# Side-chain swaps in a minibinder against an excisionase-family DNA-binding domain

The starting design was a helical minibinder of 90 residues, modelled with its first helix lying against a DNA-binding domain from an excisionase-family protein of Actinomycetes. Every structure and binding outcome described here was computed, with no affinity measurements behind it.

Target sequence: MTEPLAYRAERVPEVFPIGRTTLFALLRSGEIESFTEGRARFVPHQALVSYMQRKIAEQNGGGGGAA

Starting design: MSLEEELALYIDFLISLLEEIGPGTEEIVRKLRKAKREGPTKKFLREIRKEIIRFIRENTKSPFLRAENEKEANDLINEMFEILDIMEAQ

In silico complex, binder last:
Amino acid sequence: MTEPLAYRAERVPEVFPIGRTTLFALLRSGEIESFTEGRARFVPHQALVSYMQRKIAEQNGGGGGAA
Amino acid sequence: MSLEEELALYIDFLISLLEEIGPGTEEIVRKLRKAKREGPTKKFLREIRKEIIRFIRENTKSPFLRAENEKEANDLINEMFEILDIMEAQ
């Protein structure tokens, strides 16, 4: 059970249920972190995990316990 | 990311979509990779859209999947047209 350290950006929809247009917007805004190496863009596995965790926190009332 | 990087990424997304559909993409992918290196033009996008839609129709038997594939391809290409419009305005 070994997860890849990073994914080519264009292959993220194969492992994460997200449309390509939505994914692009999140990469462009930096909401999902990514980096380039040569002519390819990569998304770290942890960037997807962090995005999911943040979305869950926001939808569970984001500021509910933090104040 | 720069507008040039965004165009390149959309081309990569198009290639990924086509290769997910099936074999027989070699000529379209070569054209897309050339355009990625040189910067795609609106003329190129209009022409490659026709080739891509034809490929999708010939290689996706399920009407549901065919509609989804065509929509995704057109959405990606439409975003590239928007980027080219922005670049022309600068």
């Amino acid at each position: 059970m070994t997860e890849p350290l990073a994914y080519r950006a264009e292959r993220v929809p194969e492992v994460f249920p997200i449309g390509r247009t939505t994914l692009f917007a999140l990469l462009r805004s930096g909401e999902i972190e990514s980096f380039t190496e040569g002519r390819a863009r990569f998304v770290p596995h942890q960037a997807l995990v962090s995005y999911m965790q943040r979305k869950i926190a926001e939808q569970n009332g984001g500021g509910g316990g933090a104040a | 990311m720069s507008l040039e990087e965004e165009l390149a990424l959309y081309i990569d997304f198009l290639i990924s979509l086509l290769e997910e559909i099936g074999p027989g993409t070699e000529e379209i992918v070569r054209k897309l990779r050339k355009a990625k290196r040189e910067g795609p033009t609106k003329k190129f996008l209009r022409e490659i859209r026709k080739e891509i839609i034809r490929f999708i129709r010939e290689n996706t038997k399920s009407p549901f999947l065919r509609a989804e594939n065509e929509k995704e391809a057109n959405d990606l290409i439409n975003e590239m047209f928007e980027i080219l419009d922005i670049m022309e305005a600068q």

Binder Leu9, Tyr10 and Phe13 gathered around Phe24, on a helix of the target. To one side, binder Glu20 and Glu72 formed salt bridges with target Arg20, while binder Ser16 hydrogen-bonded to that arginine and to the backbone of target Glu10. To the other, binder Glu6 paired with target Arg28. Each mutant was built from, and compared with, the best design so far, called the current lead.

## The amino terminus and the middle of helix 1

The first swap, Met1Ile, altered the binder's terminal residue, which rested against target Leu27, Arg28 and Arg41. Predicted affinity decreased relative to the starting design. The mutant could not be placed reliably on the target. Isoleucine is hydrophobic too, but its shorter, branched chain may not reach where flexible methionine did.

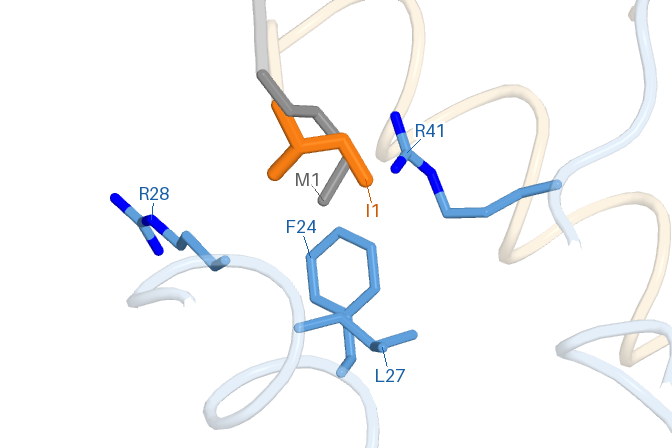
Met1Ile beside target Phe24, Leu27, Arg28 and Arg41, with the old side chain gray, the new one orange and target residues blue. Throughout, dashed lines are the polar contacts of just the one model drawn; the description keeps to bonds found in a majority of the models.

Phe13Arg replaced a ring in helix 1 that touched target Ala9, Glu10, Arg20, Leu23 and Phe24. In the prediction, this was a regression from the current lead. No dependable binding arrangement emerged, plausibly because a positive charge had entered a largely nonpolar site next to target Arg20.

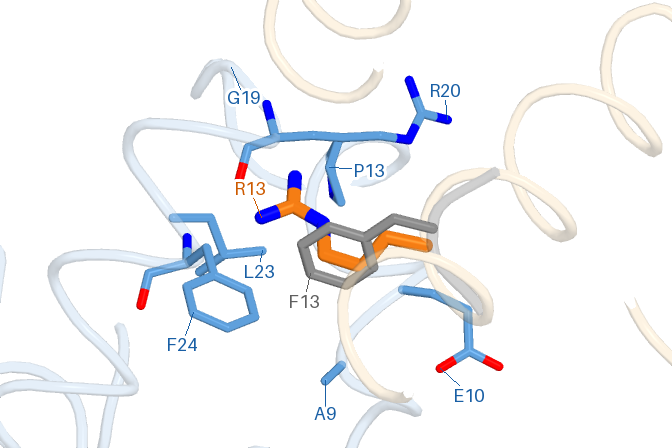
Phe13Arg, laid onto the earlier design's pose, with target Ala9, Glu10, Arg20, Leu23 and Phe24 among the residues drawn.

Asp12Ala changed the neighboring binder residue, whose carboxylate lay against the equally negative target Glu10. Predicted binding improved greatly, and this mutant became the current lead. Alanine kept the contact with Glu10, probably relieving the repulsion while also favoring the helix. Elsewhere, binder Met1 reached target Phe24, binder Leu76 met target Thr21, and binder Glu72 gained a hydrogen bond to the backbone of target Arg20.

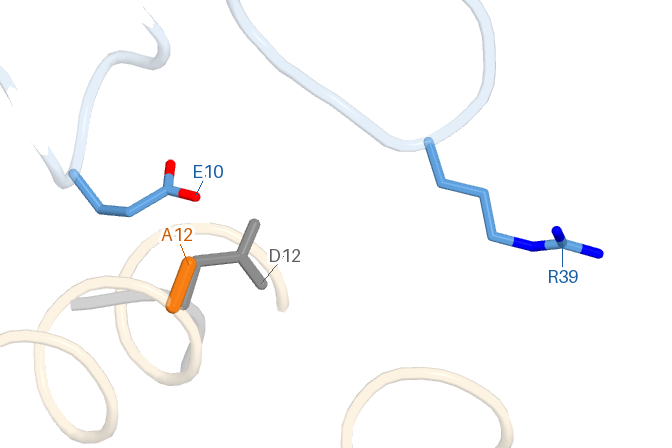
Asp12Ala with target Glu10 and Arg39.

Glu5Ala/Phe13Asn combined two swaps in helix 1. In the current lead, Glu5 formed a salt bridge with target Arg41, and Phe13 still lay between target Ala9 and Phe24. The double mutant was predicted to be a much weaker binder. Its position on the target was uncertain, and the loss of either the charge pair or the ring could have been responsible.

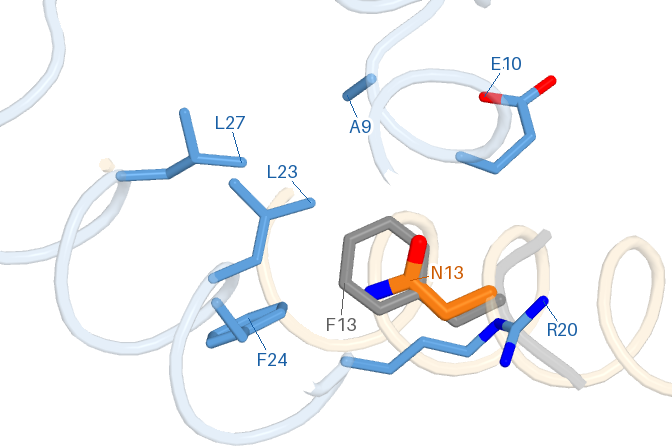
Phe13Asn, laid onto the earlier design's pose, with target Ala9, Glu10, Arg20, Leu23, Phe24 and Leu27.

## The surface around target Phe24

Leu9Glu put an acid in place of the binder leucine that leaned on target Phe24. Computed affinity fell sharply from that of the current lead. The model offered no trustworthy complex. A carboxylate is costly to withdraw from water, and an aromatic neighbor would offer little compensation.

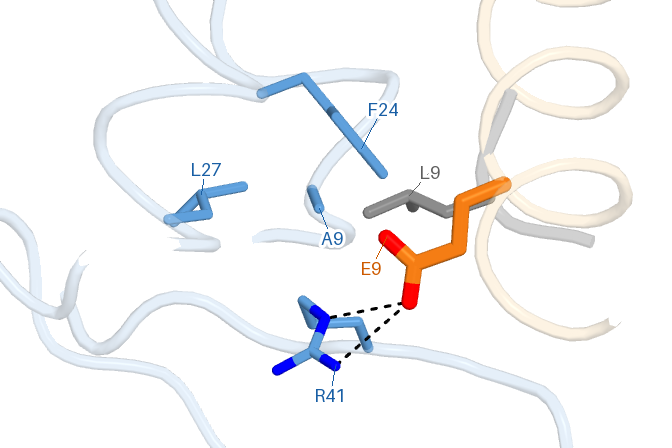
Leu9Glu with target Ala9, Phe24, Leu27 and Arg41.

Met1Gln returned to the binder's terminus, which now touched target Phe24, Arg28 and Arg41. The prediction marked a large step back, with no well-defined docking. Glutamine roughly matches methionine in length but ends in a polar amide. Taken with the isoleucine result, this suggested that both reach and nonpolar character mattered.

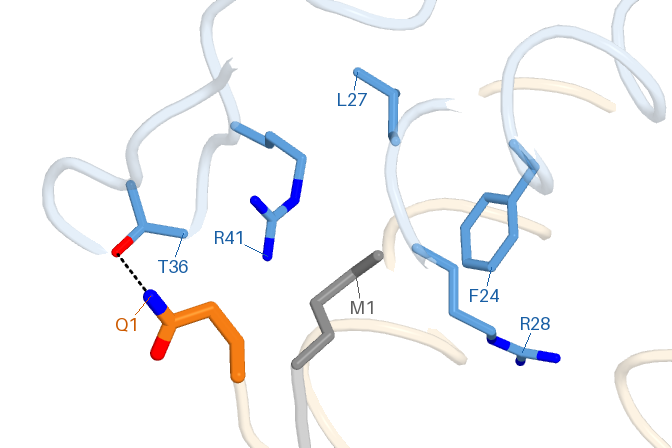
Met1Gln with target Phe24, Leu27, Arg28, Thr36 and Arg41.

Leu9Phe exchanged the binder leucine beside target Phe24 for a larger hydrophobic residue. Modelled binding deteriorated greatly, and the mutant found no convincing position. Since both an acid and an aromatic ring fared badly here, the site appeared to select for shape as well as hydrophobicity.

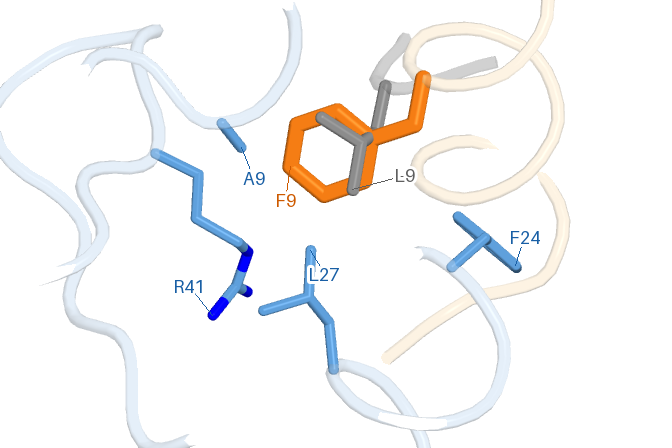
Leu9Phe with target Ala9, Phe24, Leu27 and Arg41.

Glu5Tyr/Ser16Gln altered two polar contacts: the salt bridge from binder Glu5 to target Arg41, and the hydrogen bonds from binder Ser16 to target Arg20 and the Glu10 backbone. Set against the current lead, it was a far weaker binder in the prediction. No reliable complex resulted. Tyrosine lacks the charge, and glutamine may be too long for serine's close hydrogen bonds, but their effects could not be separated.

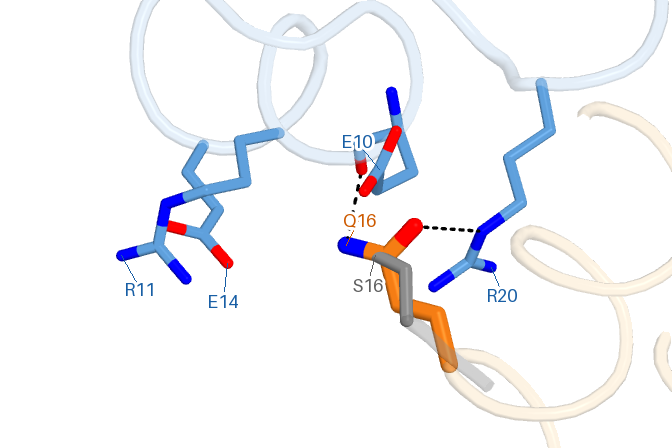
Ser16Gln with target Glu10, Arg11, Glu14 and Arg20.

Leu9Asn/Tyr10Phe changed two adjacent binder residues that both touched target Phe24. Predicted affinity dropped steeply, and the binding geometry was left unresolved. The polar asparagine was the likelier cause, given the other results at position 9, although the loss of the tyrosine hydroxyl was not tested alone.

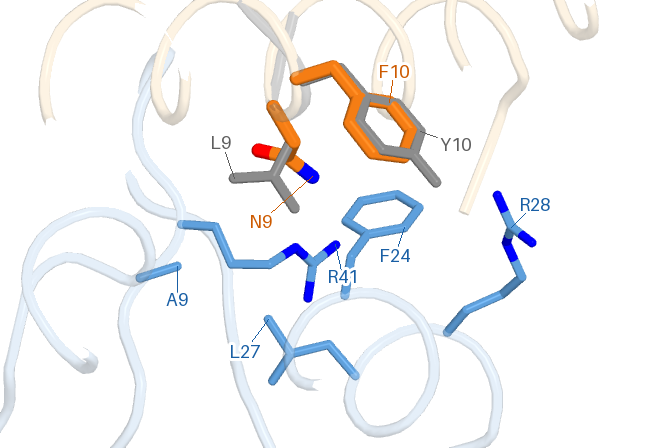
Leu9Asn/Tyr10Phe with target Ala9, Phe24, Leu27, Arg28 and Arg41.

Tyr10Thr shrank one of those same neighbors of target Phe24. The prediction showed essentially no change, and the current lead was retained. Threonine still touched Phe24. Binder Glu79 gained contact with that ring and a salt bridge to target Arg28, which binder Glu6 also leaned against, while binder Met1 lost target Phe24 and binder Leu76 lost target Arg20. The tyrosine ring was apparently dispensable.

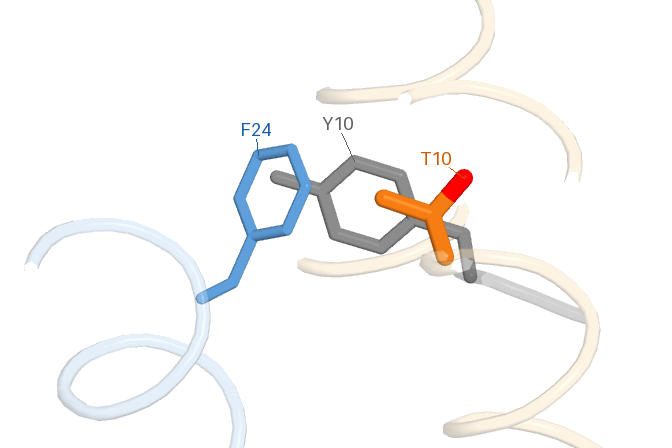
Tyr10Thr with target Phe24.

Glu6Leu made a nonpolar residue of a binder glutamate that lay against target Phe24 in the current lead. Computed binding worsened greatly, with no credible placement on the target. The contact with Phe24 alone did not explain this. The acid may have been valuable for its proximity to target Arg28, its partner in the starting design.

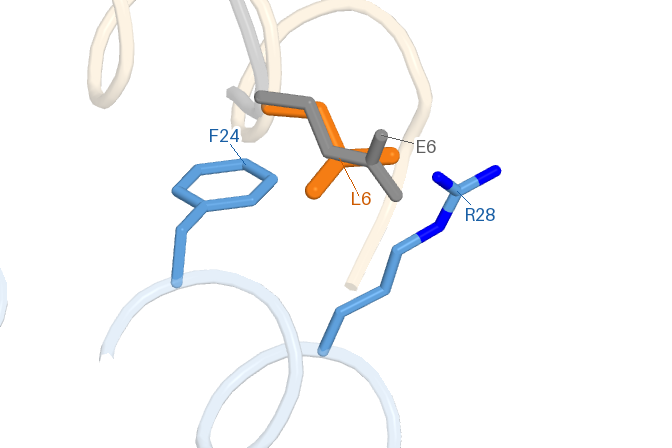
Glu6Leu with target Phe24 and Arg28.

Phe13Gln placed a neutral amide where the binder's ring contacted target Ala9, Glu10, Arg20, Leu23 and Phe24. This mutant was predicted to bind far more weakly than the current lead, and its docking was indeterminate. Arginine, asparagine (in a double mutant) and glutamine had all accompanied losses, consistent with a site that needs a broad nonpolar surface.

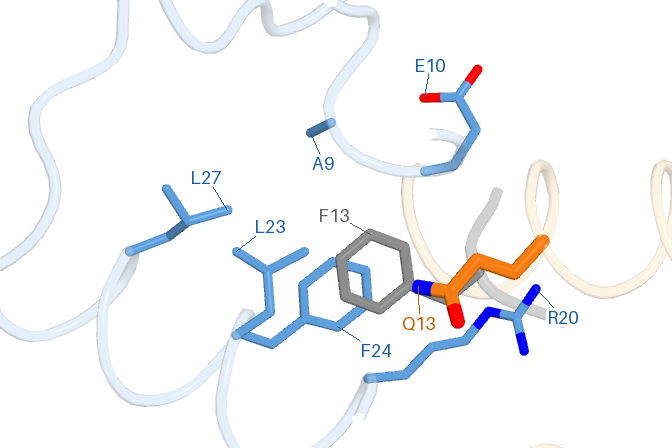
Phe13Gln with target Ala9, Glu10, Arg20, Leu23, Phe24 and Leu27.

Tyr10Gly/Lys61Ser removed the binder tyrosine beside target Phe24 and shortened a loop lysine that had no consistent contact with the target. Predicted affinity increased, and both swaps were carried forward in the new lead. Gly10 only grazed Phe24, and Ser61 likewise made no lasting contact. Binder Leu9 and Phe13 now reached target Leu27, and binder Glu6 shifted from target Phe24 toward Arg28, while binder Met1 lost both of those residues. Removing the ring may have let helix 1 settle differently, but neither swap could be credited alone.

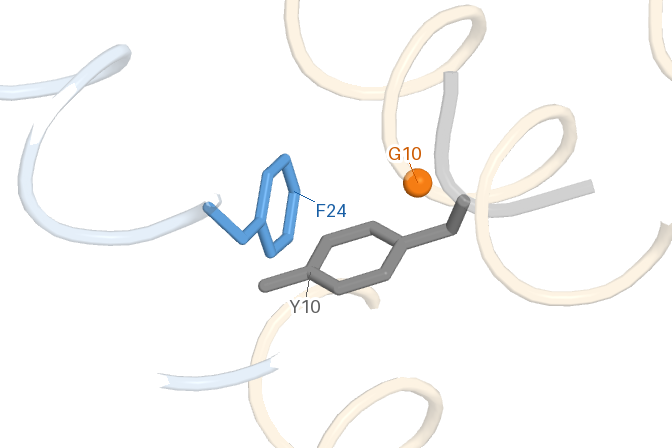
Tyr10Gly with target Phe24.

## The flanks of the interface

Lys36Arg altered a residue in binder helix 2 that hydrogen-bonded to the backbone of Arg39, in a target loop. The modelled outcome was about level with the current lead, which stayed in place. Arginine made only marginal contact with Arg39, suggesting that the original hydrogen bond contributed little.

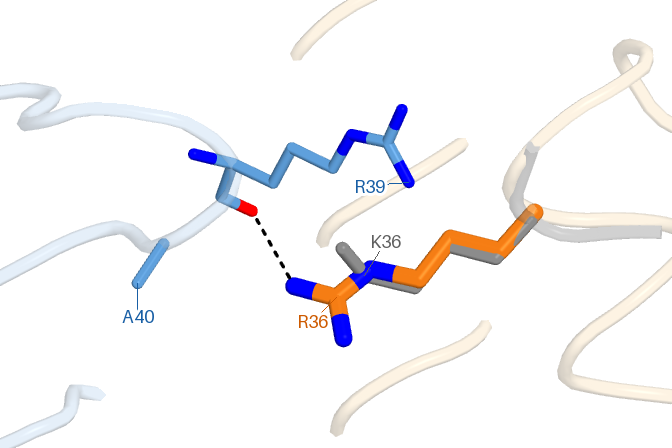
Lys36Arg with target Arg39 and Ala40.

Gly10Tyr/Glu79Tyr restored the tyrosine at the binder position skimming target Phe24 and added another in helix 4, where Glu79 touched Phe24 and paired with target Arg28. Predicted binding deteriorated greatly. Tyr10 and binder Glu6 regained Phe24, but Tyr79 lay against target Thr21 instead. Binder Leu9 lost target Leu27 and Arg41, and binder Glu5 lost a hydrogen bond to target Thr36. The added bulk may have displaced helix 1, though the share of each ring was unknown.

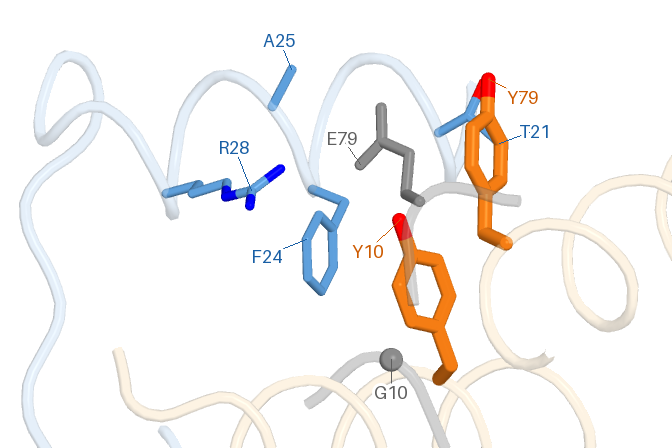
Gly10Tyr/Glu79Tyr with target Thr21, Phe24, Ala25 and Arg28.

Glu79Met changed only the helix 4 glutamate that contacted target Phe24 and Arg28. It was predicted to be a stronger binder and became the current lead. Methionine gave up the salt bridge but lay against target Phe24 and Ala25. Binder Ser16 regained its hydrogen bond to target Arg20, and binder Leu76 its contact with target Thr21. A flexible nonpolar chain probably suited this patch better than a carboxylate did.

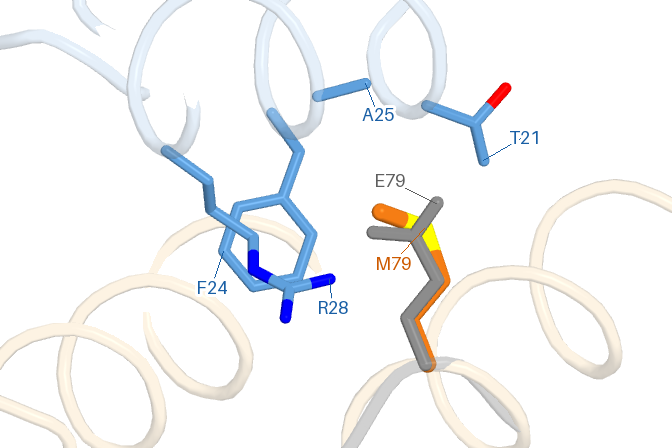
Glu79Met with target Thr21, Phe24, Ala25 and Arg28.

Met1Ala trimmed the binder's terminal residue, by now resting on target Leu27 and Arg41. Computed affinity decreased relative to the current lead. Alanine scarcely reached Arg41, and the contacts from binder Glu5 to target Thr36 and from binder Leu76 to target Thr21 disappeared. As with isoleucine and glutamine, the result pointed to a preference for a long, pliable, nonpolar chain.

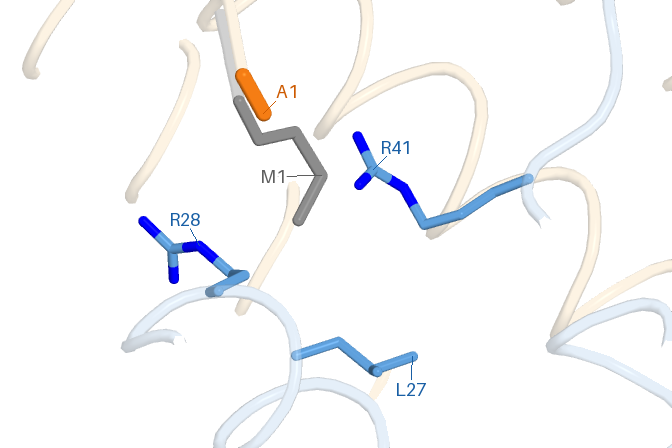
Met1Ala with target Leu27, Arg28 and Arg41.

## What the target wants from a binder

The best design overall carried Tyr10Gly/Asp12Ala/Lys61Ser/Glu79Met. It was predicted to bind far better than the starting design, and its interface was modelled with confidence.

Final design: MSLEEELALGIAFLISLLEEIGPGTEEIVRKLRKAKREGPTKKFLREIRKEIIRFIRENTSSPFLRAENEKEANDLINMMFEILDIMEAQ

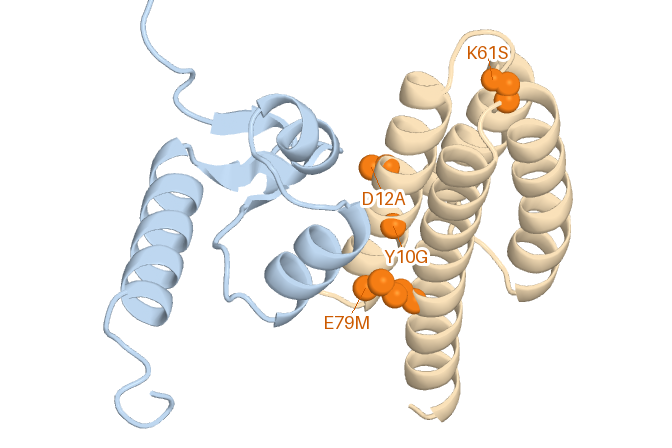
The whole final complex, with the target pale blue, the binder pale orange and side chains that differ from the start as orange spheres.

The predictions favored a well-fitted nonpolar center over target Leu23, Phe24, Ala25 and Leu27. On the binder, this meant phenylalanine at position 13 and leucine at 9, flanked by flexible methionines at 1 and 79. Position 10 needed no ring: threonine was tolerated, and glycine was favored in company with Ser61. Beside target Glu10, the small, neutral Ala12 gave the largest predicted gain.

Around that center, the favored design met the target's arginines with acids: binder Glu5 with Arg41, Glu6 with Arg28, and Glu20 and Glu72 with Arg20. Binder Ser16 bridged target Arg20 and the Glu10 backbone. Of these residues, only Glu6 was tested alone, so the case for the others was less direct. Position 36 accepted either lysine or arginine.

The predictions argued against an acid facing target Glu10, polar residues at binder positions 9 and 13, an aromatic ring at 9, and leucine in place of Glu6. They also disfavored short, branched or polar replacements for Met1, and tyrosines at positions 10 and 79 together.